Designing a minibinder for a putative secreted protein from Myxococcota

This site on a putative secreted protein from Myxococcota poses a mixed chemical problem: greasy side chains lie beside charged ones and a loop whose backbone offers hydrogen bonds.

Target, possibly one domain of the protein: MRLARLARYALVPAAFALTFASGDALAKLAKGGDANVSFTATGPGGLKIVGTTSDLQVADGDKVVVTVPLKNLDTKIELRNKHMRDKYLEVDKYPDAVLTVARSEVKVPQSGEVSSEANGTMKIHGKEKNVRIKYTAKRNGDKIGVTGNVRLDIDDYGIEKPSFMGATVKRDVDVAVSFVVSDT

Starting binder, 93 residues: MSFKEDVEEVEKIFNDPKYEKLRKENPKIFKAMKFLFKLIKKLHKKIQKLKKEGDYENAEKVRKLYIKALGKMMQHLDYLMEIEDKRKKEKKQ

All structures and outcomes here are model predictions, and experiments might show something different.

Initially, F3, D6 and V10 in the binder's first helix cover target F164 and M165. Binder D6, R63 and Y66 hydrogen-bond to that loop's backbone. Along the fourth helix, I67, L70 and M74 meet target P44, while D78 forms a salt bridge with target R80. Every swap is in the binder and is made on the running best.

Trial 1. What happens with F3V in the first helix and M74I and D78L in the fourth?

Prediction: Computed binding drops sharply. V3 and I74 keep their positions' partners, but L78 merely rests against target R80, without the salt bridge, and binder E82 loses target K76. Valine and isoleucine branch near the backbone and may fit less well, though no swap is isolated.

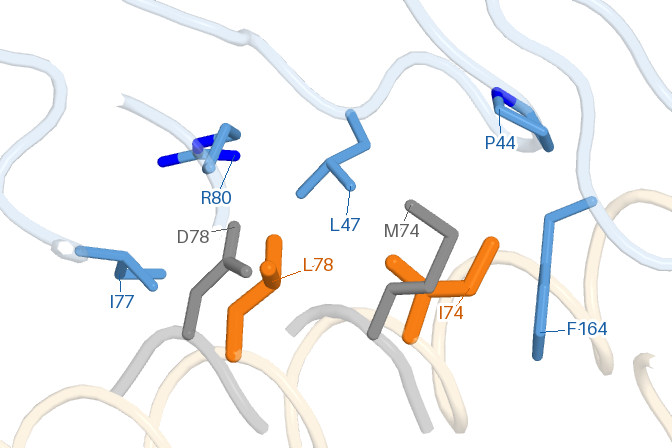
M74I and D78L near target L47, R80 and F164, with old side chains gray, new ones orange and target residues blue. The close-ups each come from a single predicted structure, whose polar contacts are dashed; some don't hold up in repeat predictions, and the text doesn't count them.

Trial 2. How do M74W, D78W and E82W fare along the fourth helix?

Prediction: The variant is predicted to bind worse. The tryptophans reach the same target residues as their predecessors, but the salt bridge disappears and binder L70 leaves target P44. Three bulky rings may hinder close seating.

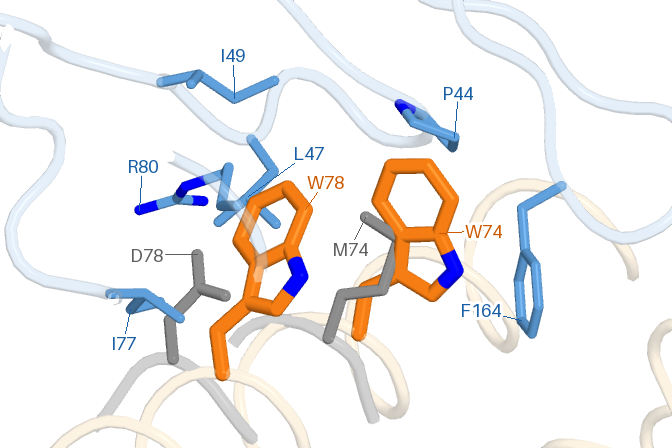
M74W and D78W beside target P44, L47, I77, R80 and F164.

Trial 3. What follows from M1S at the chain's start and D78F?

Prediction: Computed binding goes up, and this becomes the running best. F78 gives up the salt bridge but spans target L47 and I77, while binder M81 gains target L79. S1 loses only a faint touch on target K87. A ring bridging two greasy residues is the likelier cause, although the swaps are not tested separately.

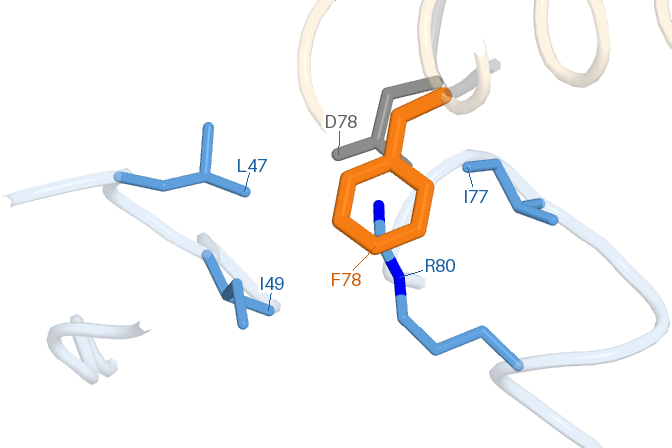
D78F among target L47, I49, I77 and R80.

Trial 4. What do L65I and I83A do in the fourth helix?

Prediction: They are predicted to be harmless, with no clear gain, and are not kept. Neither position steadily touches the target, before or after.

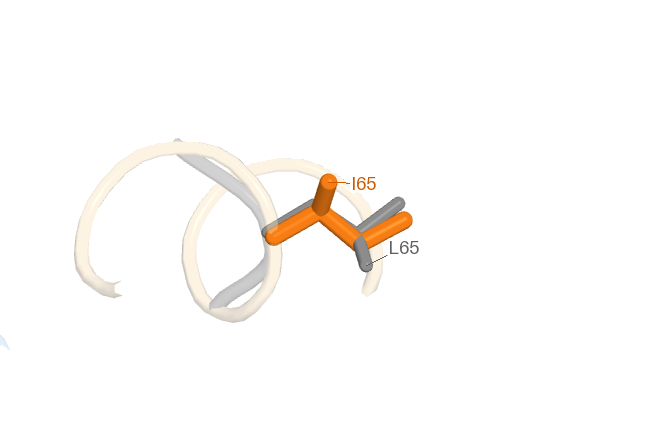
L65I, with no target residue close enough to draw.

Trial 5. How does the first helix take F3L, D6L and V10L?

Prediction: The design is far inferior by the score, and the binder cannot be placed reliably. The original residues cover target F164 and M165. Leucine is greasy but cannot reproduce D6's side-chain hydrogen bond, which may contribute.

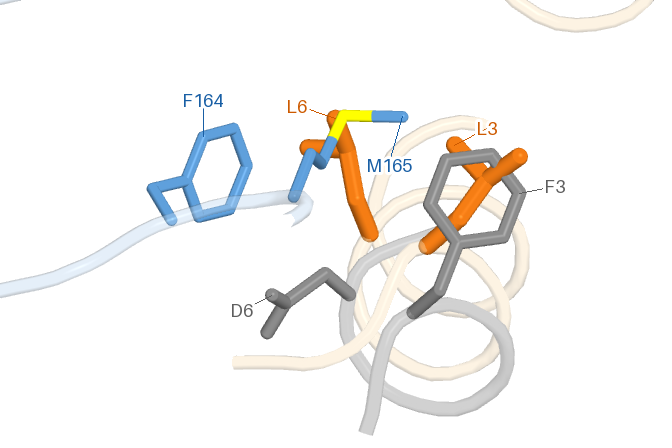
D6L and F3L laid onto the earlier pose, beside target F164 and M165.

Trial 6. What comes of F3Y and V10W, with Q75D in the fourth helix?

Prediction: Computed binding falls steeply, and the binder sits differently. W10 meets target P44, G166 and A167 instead of F164. Y3 leaves target M165, and D75 leaves target L47. Tryptophan may be too large for valine's place, but the other swaps could also contribute.

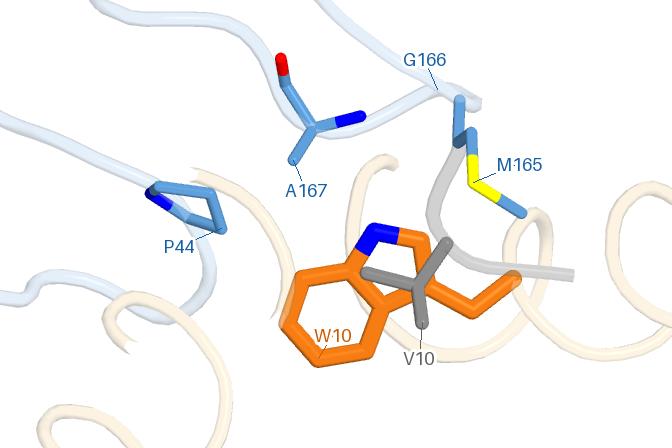
V10W near target P44, G166 and A167, with the old binder laid onto the new pose.

Trial 7. What is the effect of D6N and L70F?

Prediction: The pair is predicted to be harmful. N6 preserves the hydrogen bond to target M165. F70 adds target A167, but binder M74 loses target P44 and L47, suggesting that the larger ring displaces its neighbour.

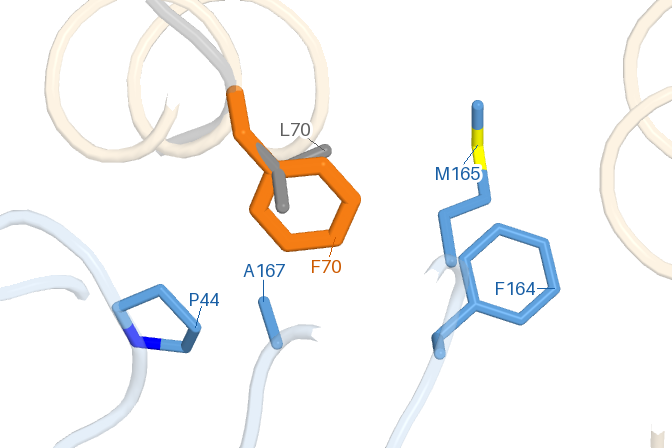
L70F against target P44, F164, M165 and A167.

Trial 8. How do F30I and K41M in the third helix fare with E82K?

Prediction: This design is predicted to bind better, and all three swaps carry forward. K82 retains target K76 and adds I77, perhaps through lysine's long hydrocarbon stem. M41 only grazes target M165, and position 30 stays off the interface. These modest changes do not settle which swap matters.

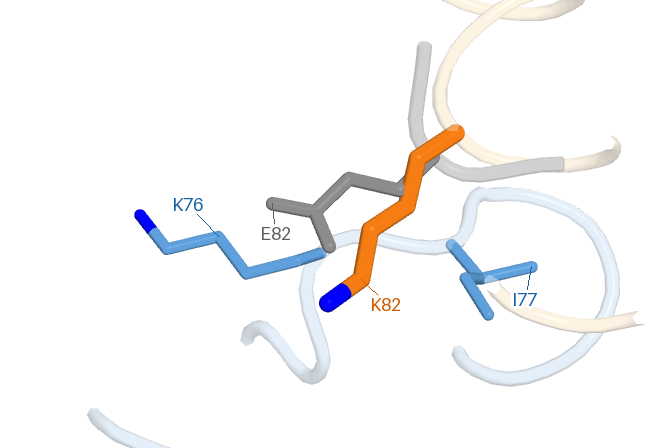
E82K alongside target K76 and I77.

Trial 9. What happens with D6F and I67W?

Prediction: Binding is predicted to be much worse. W67 gains a backbone hydrogen bond with target G45, but the binder shifts. Positions 6 and 63 lose their bonds to the target loop, while F3 and V10 release target M165 and F164. The new contacts apparently cannot replace that grip.

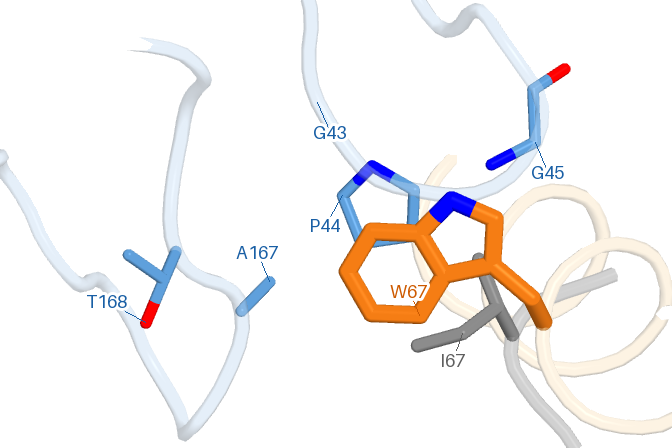
I67W near target P44, G45 and A167.

Trial 10. What do R63K, L70E and F78E do along the fourth helix?

Prediction: Together they are predicted to be very harmful. Binder E78 restores a salt bridge with target R80 but loses target L47, and K63 lacks arginine's bond to target G166. E70 places a charge against target P44 and F164, where shedding water is probably costly.

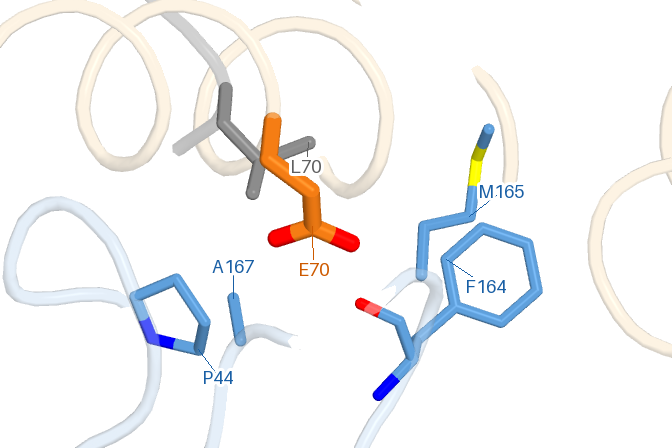
L70E among target P44, F164, M165 and A167.

Trial 11. How does the same helix respond to Q75W, F78I and D85N?

Prediction: The result is inferior by the score. W75 still meets target L47, but I78 no longer reaches target I77. N85 bonds to the backbone of target K76, whereas D85 bonds to that of target E78. Losing phenylalanine's reach is one plausible cause.

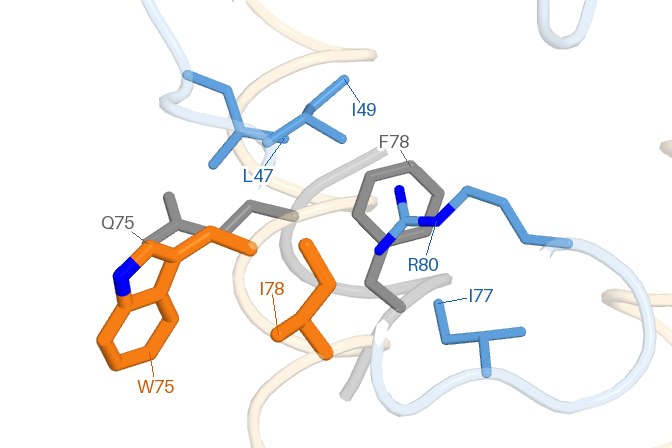
F78I and Q75W near target L47, I49, I77 and R80.

Trial 12. What follows from V7A in the first helix and F35K in the third?

Prediction: Computed binding is about level, so the running best stays. Position 7 brushes target M165 either way, and position 35 has no steady partner. Binder F37 gains contact with target M165, without evident benefit.

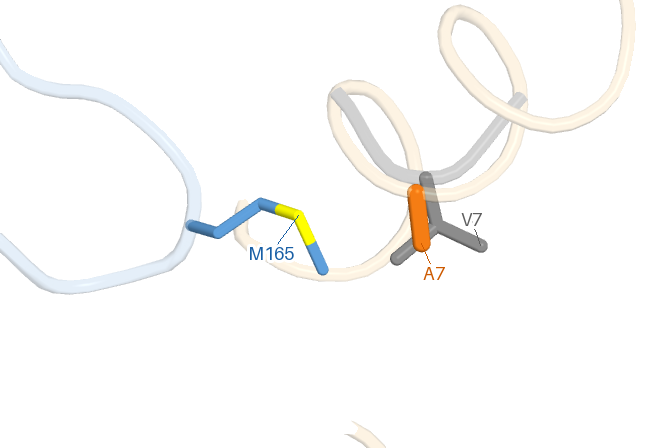
V7A beside target M165.

Trial 13. What comes of E20A in the second helix and A32K in the third?

Prediction: The pair is essentially neutral by the score and is not adopted. Both swaps alter charge at positions lacking steady target contact, which probably explains the indifference.

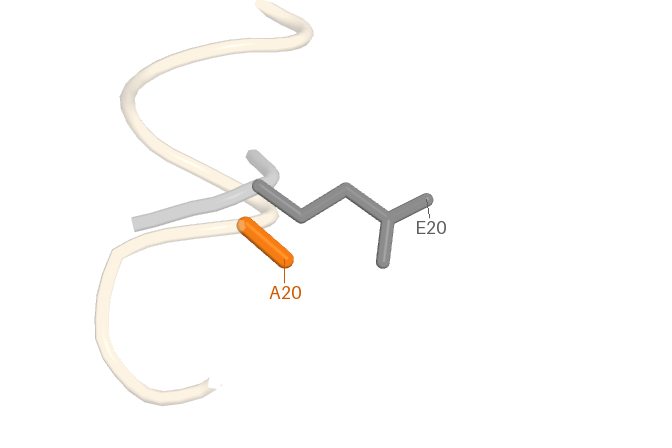
E20A, with no target residue within drawing range.

Trial 14. What is the effect of R63F, I67V and M74E?

Prediction: Computed binding goes down greatly. F63 touches target P44 but forfeits the bond to G166, and the shorter V67 hardly reaches P44. E74 retains only target F164, losing P44 and L47. Its charge probably suits this greasy patch poorly.

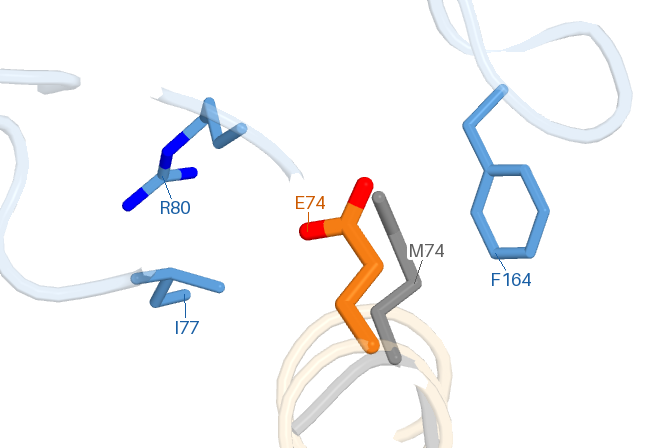
M74E near target I77, R80 and F164, with the old binder laid onto the new pose.

Trial 15. How do D6Y, third-helix F37H and K82E fare?

Prediction: The variant is predicted to bind far worse. The binder shifts, and neither Y6 nor Y66 hydrogen-bonds to target M165. H37 loses a faint touch there, E82 loses target I77, and V10 releases target F164. As in trial 9, a ring at position 6 may crowd the loop.

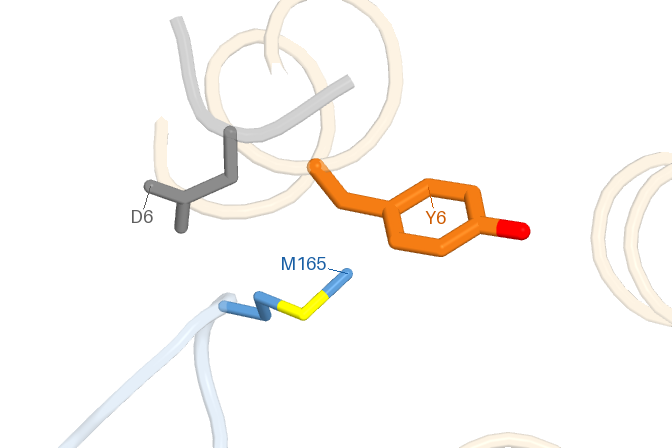
D6Y beside target M165, with the old binder laid onto the new pose.

The overall best comes from trial 8. It carries M1S, F30I, K41M, D78F and E82K, has a confidently modelled interface, and is predicted to bind better than the start.

Final binder: SSFKEDVEEVEKIFNDPKYEKLRKENPKIIKAMKFLFKLIMKLHKKIQKLKKEGDYENAEKVRKLYIKALGKMMQHLFYLMKIEDKRKKEKKQ

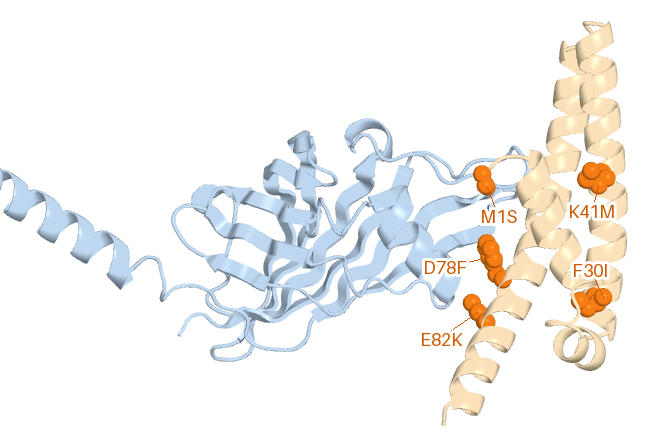
The final complex, with the target pale blue, the binder pale orange and changed side chains as orange spheres.

The predictions favor hydrophobic binder residues F3, V10, I67, L70 and M74 over target P44, L47, F164 and M165, with D6, R63 and Y66 hydrogen-bonding to the loop backbone. Farther along, they favor phenylalanine at binder position 78, spanning target L47 and I77, supported by M81, K82 and D85. They disfavor combinations that put acids at 70 or 74, greasy or aromatic residues at 6, or bulky rings at 10, 67, 70 or 74. Because the swaps come in groups, each single-position preference remains an inference.